Interviewer: The target is a bacterial Fis family transcriptional regulator: MAALFVDERDHDLPGVLIPRPEVHLVVRFGPSARRGLDAHAFGGRQRVHRKLIRSGQRTVTARLHLGSHEAVLGVPVSEIAGGPVALGELWGDAATQRLFDRLGDTRDTADAAAILESAIAERLALADGRRSPAQLALVAAARLTSAHVNAVAVDIGVSERHLRRVFRETIGVSPKAFARLARFHHALRAATEDEHAPWASIAAEAGYYDQAHLISEFRAFTGMTPQGFLGELRAAPLLG

The starting minibinder has 71 residues: MKWRVTGRDPDGEKLLVIFDKDDTALTSDPSFFSKARGATYIEEANKLSKEELEEELRKRGFTDVVVEEVD

Here is the predicted structure of the unmutated complex.
């Protein structure tokens, strides 16, 4: 598990989900959850998702390590790529109900977080190193933050075609799509850390060809200009 | 190695984040600590000491901040 977050609101707010390549497992309590408690997994996203966070909604979100979803969820990435999938479809009804029985006794998101973390650890232990992500894909992911796909394939000693296939099977997105996400995250971080930084400088630092390329990519990910999206983030909480 | 961060954000909302310090470059996610409007990123939070992370969060208006190592 790469990260785990809680979210509690006492009023309605618009929320923004920034796209990431990782699989997420979300447990929800309150008005948006079916029967007051549900759980879903999401595959990697390639666009910003916007939703209304309702008052009284509580969530616990687990971000899985790249490629660990098969060990944790028991399915290949293709089973979750199309959007949210109910946990019962992944773990089966019995295992899901056992988790919900444990969660149903809690009123505190910290206790719910500990329960979810423990459940993920139990799934990883049950896998016993089986369904581990291909090391080739993990090495490639680390290098794709700063290098082109062809250079990474040469450095690793495989064909570009072989790298693309293994990477998609393991991570759930193409190496090119992953590199685009990495540049977007770099640019977004740089822009939010220094609101006076020129967009041309941010584009160069994040590895865009120029400012126009950065603007085009921001429109593809967010539907907005970079300045428009930063304005949205100042008015709305980021979701995990 | 995992760290647990607890406290309150600048709007008084609960902060609870657990993260793996050994994760990839995409894992320094600004949304970890940007739960309130106008919150800013903490650059490379996984590279800070516990005290440095606590100080960065307090500078940004977070209160009751505790960073602790967990299994």
């Amino acid at each position: 598990m790469a990260a785990l977050f809680v979210d509690e609101r006492d009023h309605d707010l618009p929320g923004v989900l920034i796209p990431r390549p990782e699989v997420h497992l979300v447990v929800r309590f309150g008005p948006s959850a079916r029967r007051g408690l549900d759980a879903h997994a999401f595959g990697g996203r390639q666009r910003v998702h916007r939703k209304l966070i309702r008052s009284g909604q509580r969530t616990v979100t687990a971000r899985l390590h790249l490629g660990s979803h098969e060990a944790v969820l028991g399915v290949p990435v293709s089973e979750i790529a199309g959007g949210p999938v109910a946990l019962g479809e992944l773990w089966g009804d019995a295992a899901t109900q056992r988790l919900f029985d444990r969660l149903g006794d809690t009123r505190d998101t910290a206790d719910a977080a500990a329960i979810l973390e423990s459940a993920i650890a139990e799934r990883l232990a049950l896998a016993d190193g089986r369904r581990s992500p291909a090391q080739l894909a993990l090495v490639a992911a680390a290098r794709l933050t700063s290098a082109h796909v062809n250079a990474v394939a040469v450095d690793i000693g495989v064909s570009e075609r072989h790298l693309r296939r293994v990477f998609r099977e393991t991570i759930g997105v193409s190496p090119k799509a992953f590199a685009r996400l990495a540049r977007f995250h770099h640019a977004l971080r740089a822009a939010t850390e220094d609101e006076h930084a020129p967009w041309a400088s941010i584009a160069a630092e994040a590895g865009y060809y120029d400012q126009a390329h950065l603007i085009s990519e921001f429109r593809a990910f967010t539907g907005m200009t970079p300045q428009g999206f930063l304005g949205e983030l100042r008015a709305a909480p980021l979701l995990g | 190695m995992k760290w647990r961060v607890t406290g309150r954000d600048p709007d008084g909302e609960k902060l609870l984040v657990i993260f793996d310090k050994d994760d990839t470059a995409l894992t320094s996610d600004p949304s970890f600590f940007s739960k309130a409007r106008g919150a800013t990123y903490i650059e490379e939070a996984n590279k800070l000491s516990k005290e440095e992370l606590e100080e960065e969060l307090r500078k940004r208006g977070f209160t009751d901040v505790v960073v602790e190592e967990v299994d």

Where do they meet?

Designer: The binder's second strand pairs with the target strand around Leu4 and Val6, while a binder loop and fourth strand reach helical target residues from Phe178 to Arg189. Every structure and outcome here is computed, with nothing measured.

Interviewer: True or false: Ile18→Leu/Asp20→Ala changes binding very little.

Designer: False; predicted binding deteriorates sharply. In the binder's second strand, Ile18 and Asp20 make backbone hydrogen bonds to target Leu4 and Ala2, and Asp20 also hydrogen-bonds to target His65. Alanine lacks that polar side chain, but the mutant has no reliable pose, and neither substitution can be singled out.

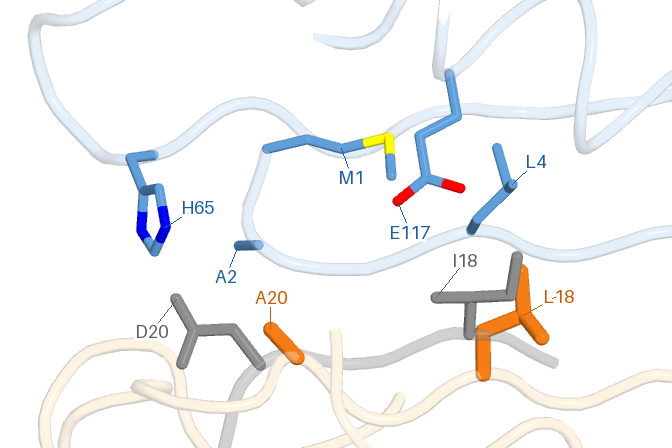
Ile18→Leu/Asp20→Ala near target Ala2, Leu4 and His65, with old side chains gray, new ones orange and target residues blue. The close-ups each come from a single predicted structure, whose polar contacts are dashed; the description keeps to bonds found in a majority of the models.

Interviewer: Explain how Arg37→Gln/Tyr41→Lys changes binding.

Designer: It severely erodes predicted binding. Binder loop residue 37 loses its faint contact with target Ala235 and Pro237. On the fourth strand, Tyr41 lies against target Leu188 and Arg189; lysine keeps only Arg189, possibly an awkward neighbour for another positive charge. The starting design remains the incumbent.

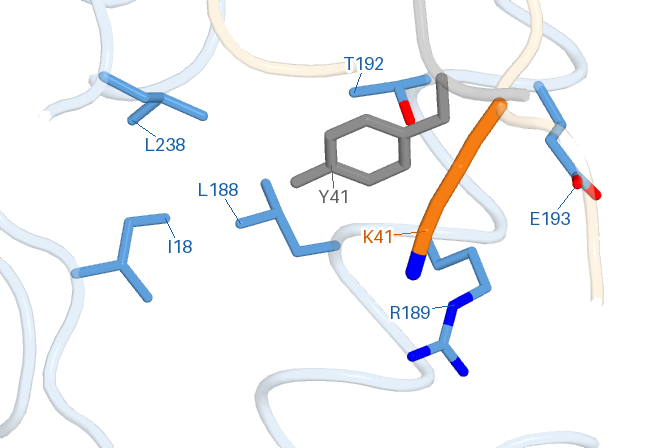
Tyr41→Lys near target Leu188 and Arg189.

Interviewer: Briefly: Leu26→Pro/Glu43→Phe and binding?

Designer: A predicted improvement, giving a new incumbent. The pose shifts: binder loop residue 26 keeps target Phe178 and Ala182, trading Pro21 and His185 for Thr145. Phe43, on the fourth strand, removes a negative charge near target Glu193, plausibly easing repulsion. Binder Thr27 gains a hydrogen bond to target Glu22, while Tyr41 loses its packing. Either substitution could be responsible.

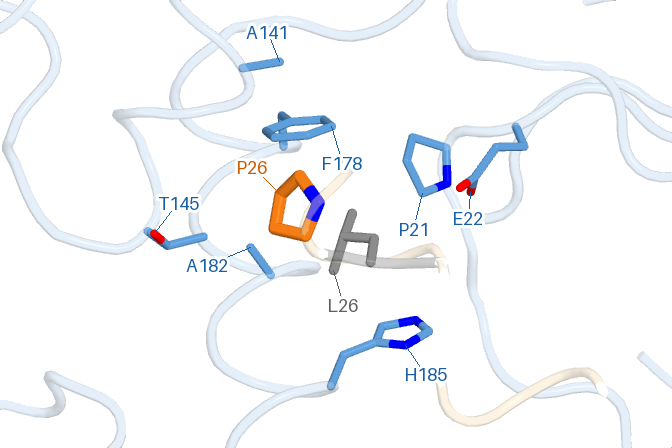
Leu26→Pro near target Thr145, Phe178 and Ala182.

Interviewer: Does Asp20→Glu/Ser34→Tyr strengthen the binder's hold?

Designer: No, predicted binding gets weaker. Glu20 keeps the hydrogen bonds to target Ala2 and His65 but stops packing against Ala2. Third-strand residue 34 only grazes the target either way. The pose shifts, and the binder loop loses packing against target His65, Leu66 and Thr145. Glutamate's extra length may contribute, though the tyrosine could too.

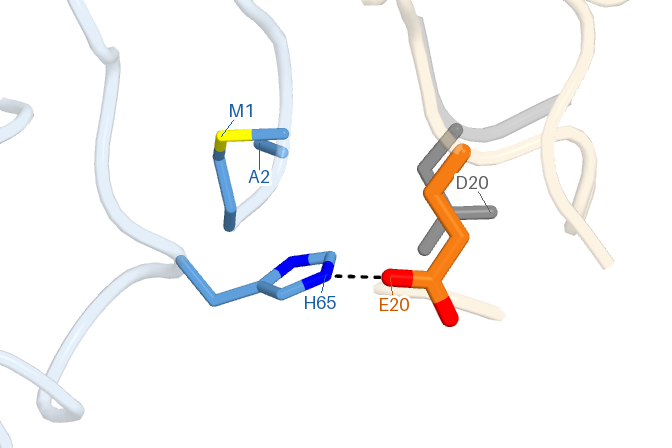
Asp20→Glu near target Ala2 and His65.

Interviewer: Could you help me understand how Glu13→Tyr/Lys35→Phe affects recognition?

Designer: Predicted recognition looks essentially the same, so the incumbent stays. Second-strand Tyr13 replaces a like-charge pairing with target Asp10 by hydrogen bonds to Asp10 and His11. Loop residue 35 remains peripheral. Losses elsewhere, including binder Val17 against target Phe5, may offset the gains.

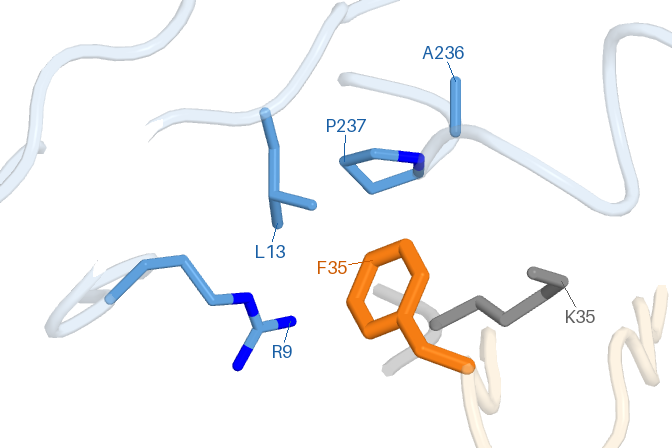
Lys35→Phe near target Arg9 and Pro237, with the old binder laid onto the new pose.

Interviewer: True or false: Asp29→Ser makes little difference to binding.

Designer: False; predicted binding improves, and this becomes the incumbent. In the binder's third strand, Asp29 hardly reaches target Arg189, whereas serine hydrogen-bonds to it. Binder Phe33 also settles against target Ala235 and Ala236. A small, neutral side chain may seat this strand better, even though binder Val17, Ser31 and Gly38 lose contacts.

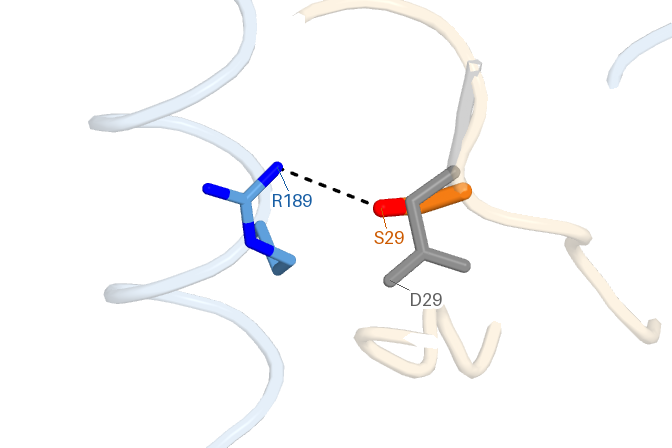
Asp29→Ser beside target Arg189.

Interviewer: What does Pro26→Lys do?

Designer: It erodes predicted binding, so proline stays. Lysine retains target Thr145 but loses Phe178 and Ala182. That largely nonpolar patch probably suits a charged side chain poorly.

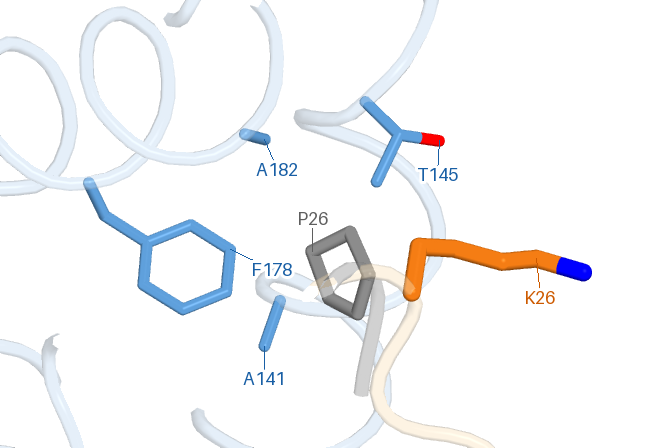
Pro26→Lys near target Thr145, Phe178 and Ala182.

Interviewer: Briefly: Pro30→Ile and binding?

Designer: The prediction improves, and this mutant takes over as incumbent. Third-strand Pro30 has no lasting target contact, while isoleucine packs against target Phe5. Binder Val17 rejoins that ring and Ser29 gains a backbone hydrogen bond to target Arg63, although binder Lys14 loses its salt bridge to target Asp108. Isoleucine likely helps by covering the aromatic surface, and it generally suits strands better than proline.

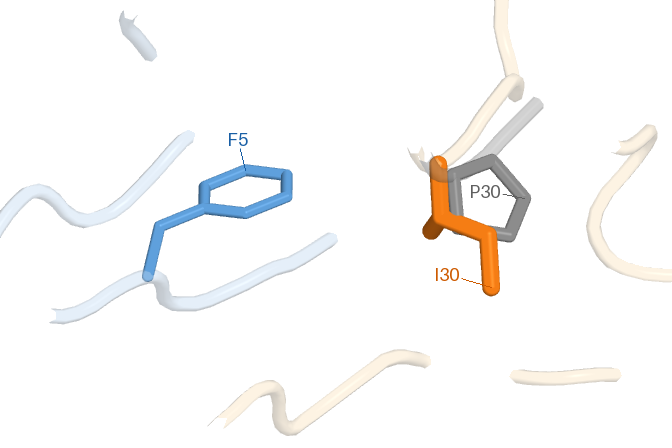
Pro30→Ile beside target Phe5.

Interviewer: Does Asp9→Gly tighten the binder's grip?

Designer: No, predicted binding stays roughly where it was, and Asp9 is retained. Glycine removes the first strand's salt bridge to target Arg9. Meanwhile, binder Lys14 regains target Asp108, and binder Glu13 no longer sits close to target Asp10. These electrostatic changes may cancel.

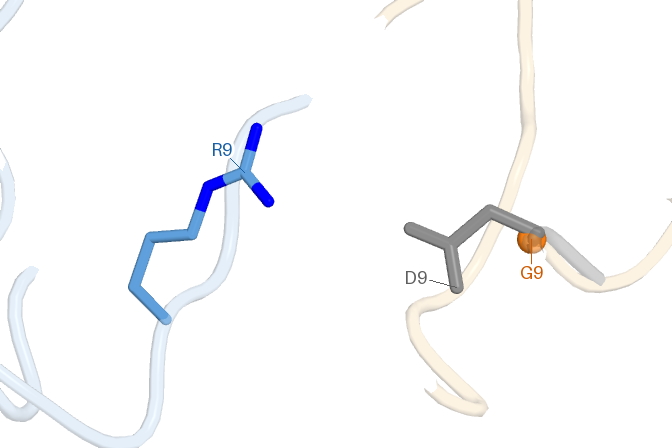
Asp9→Gly beside target Arg9.

Interviewer: I wonder how Ser31→Tyr affects recognition of the target.

Designer: It looks much the same in the prediction, leaving the incumbent in place. Third-strand Ser31 touches target Leu238. Tyrosine keeps that contact, reaches the target's Phe5 and Ile18, and hydrogen-bonds to its Arg20. The contacts don't explain why this brings no benefit.

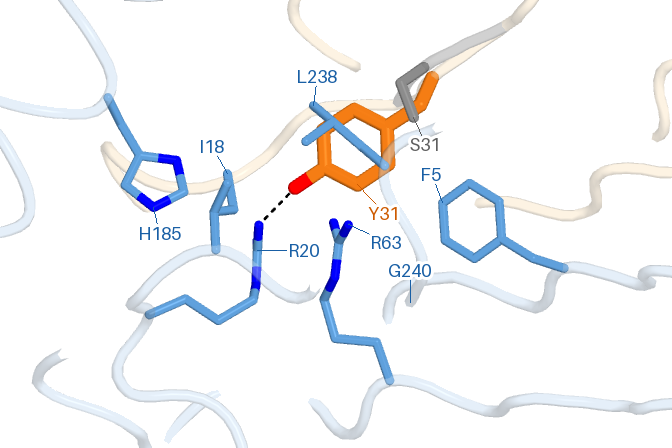
Ser31→Tyr among target Phe5, Ile18, Arg20 and Leu238.

Interviewer: True or false: the binder substitution Ile18→Asn changes binding very little.

Designer: True, by prediction, so isoleucine stays. Asparagine preserves the backbone hydrogen bond to target Leu4 and adds a hydrogen bond to target Glu117. The strand pairing seems to matter more here than a hydrophobic side chain. That casts suspicion on Asp20→Ala in the earlier pair, though leucine at 18 is never tested alone.

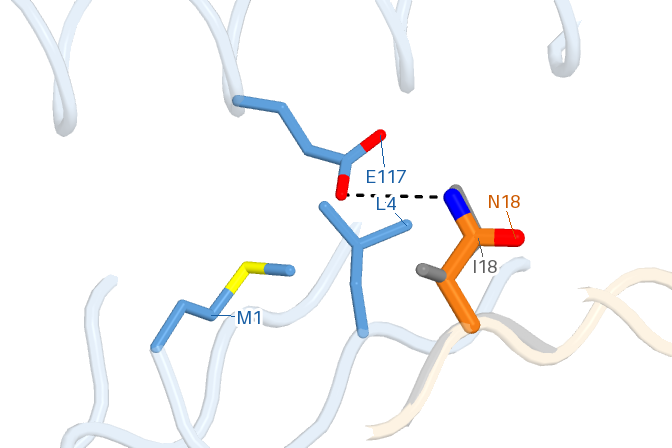
Ile18→Asn near target Leu4 and Glu117.

Interviewer: Explain briefly how Pro26→Leu changes binding.

Designer: It leaves predicted binding about as is, and the incumbent stands. Leucine keeps target Thr145, Phe178 and Ala182 and adds Ala141, Ala142 and Leu144, but loses proline's backbone hydrogen bond to target Arg189. Since this restores the starting residue, proline seems unnecessary for the gains so far.

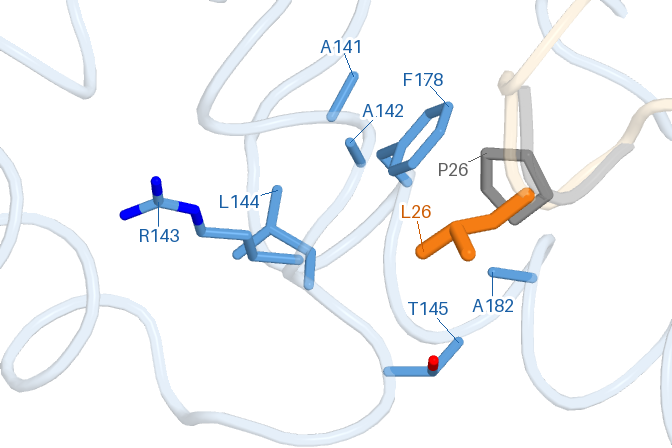
Pro26→Leu near target Ala141, Leu144, Thr145, Phe178 and Ala182.

Interviewer: Briefly: Phe33→Leu and binding?

Designer: Binding is predicted to be impaired, so Phe33 stays. From the third strand, its ring spans target Leu13, Ala235, Ala236 and Pro237. Leucine holds only Pro237, and a new contact between binder Ile42 and target Thr192 doesn't compensate. This patch appears to need a broad side chain as well as a nonpolar one.

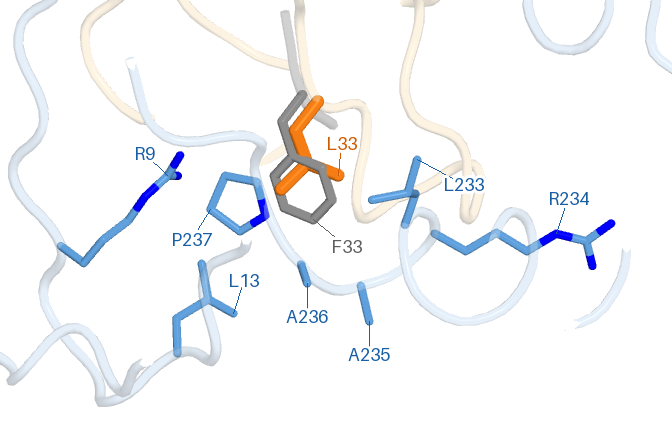
Phe33→Leu near target Leu13, Ala235, Ala236 and Pro237.

Interviewer: Does Glu13→Asn/Pro26→Ala strengthen the hold on the target?

Designer: No, the modelled hold is about unchanged, as is the incumbent. Asn13 removes the like charge near target Asp10 and only brushes target Glu8 and Arg9. Ala26 loses the backbone bond to target Arg189 but still meets Thr145, Phe178 and Ala182. A small nonpolar residue may suffice there, unless the two substitutions offset each other.

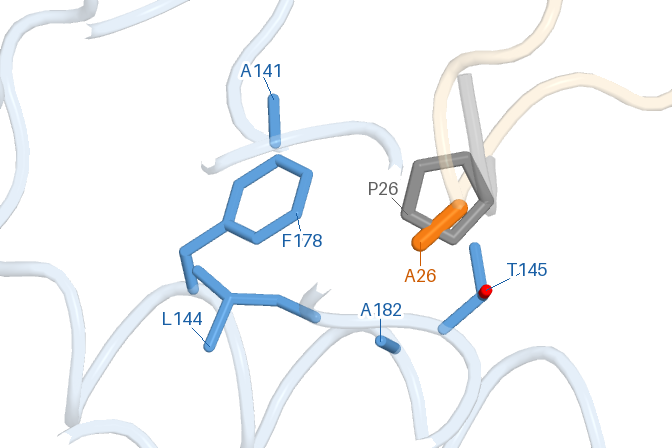
Pro26→Ala near target Thr145, Phe178 and Ala182.

Interviewer: Help me understand the effect of Phe19→Tyr/Asp20→Trp on recognition.

Designer: Predicted recognition suffers, and the mutant is dropped. Second-strand Phe19 rests on target Ala3, which tyrosine only skims. Trp20 keeps the backbone bond to target Ala2 and spreads over Met1 through Leu4 and Glu117, but abandons His65, as does binder Asp23. Losing that histidine may hurt, though tyrosine's part can't be separated.

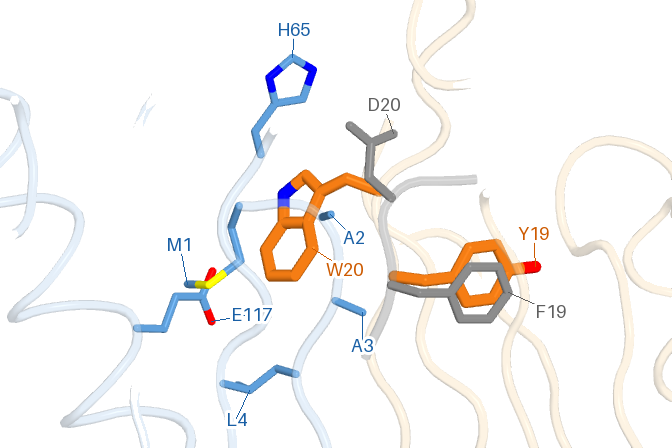
Phe19→Tyr/Asp20→Trp near target Ala2, Ala3, His65 and Glu117.

Interviewer: Which design comes out best overall?

Designer: The one carrying Leu26→Pro/Asp29→Ser/Pro30→Ile/Glu43→Phe, with a confidently modelled interface and far better predicted binding than the start: MKWRVTGRDPDGEKLLVIFDKDDTAPTSSISFFSKARGATYIFEANKLSKEELEEELRKRGFTDVVVEEVD

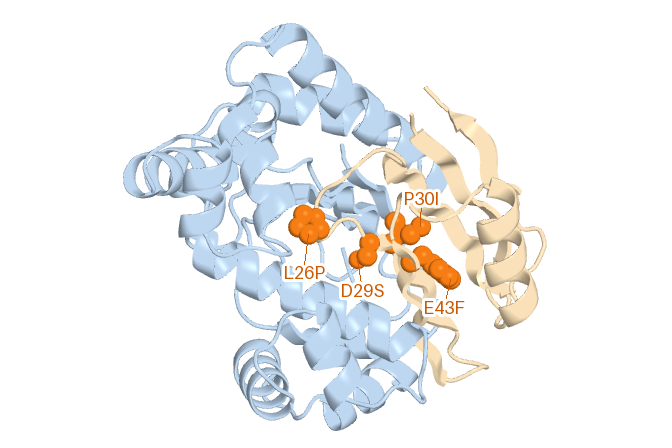
The final complex, with the target pale blue, the binder pale orange and side chains that differ from the start as orange spheres.

Interviewer: What does this target want from a binder?

Designer: The predictions favor a strand whose residues 16, 18 and 20 pair with the backbone of target Val6, Leu4 and Ala2. Aspartate at 20, beside target His65, is the cautious choice: every replacement fares worse, though always alongside another substitution.

They also favor nonpolar contact at three places: isoleucine at 30 against target Phe5, phenylalanine at 33 across target Leu13 and Ala235 to Pro237, and proline, leucine or perhaps alanine at 26 against target Phe178 and Ala182. Serine beats aspartate at 29, and removing the negative charge at 43 may help.

Avoid lysine at 26, shrinking Phe33 to leucine, and the Arg37→Gln/Tyr41→Lys combination. Binder positions 9, 13, 18 and 31 tolerate the alternatives tried on the improved designs, but extra contacts at 13, 18 and 31 bring no clear predicted gain.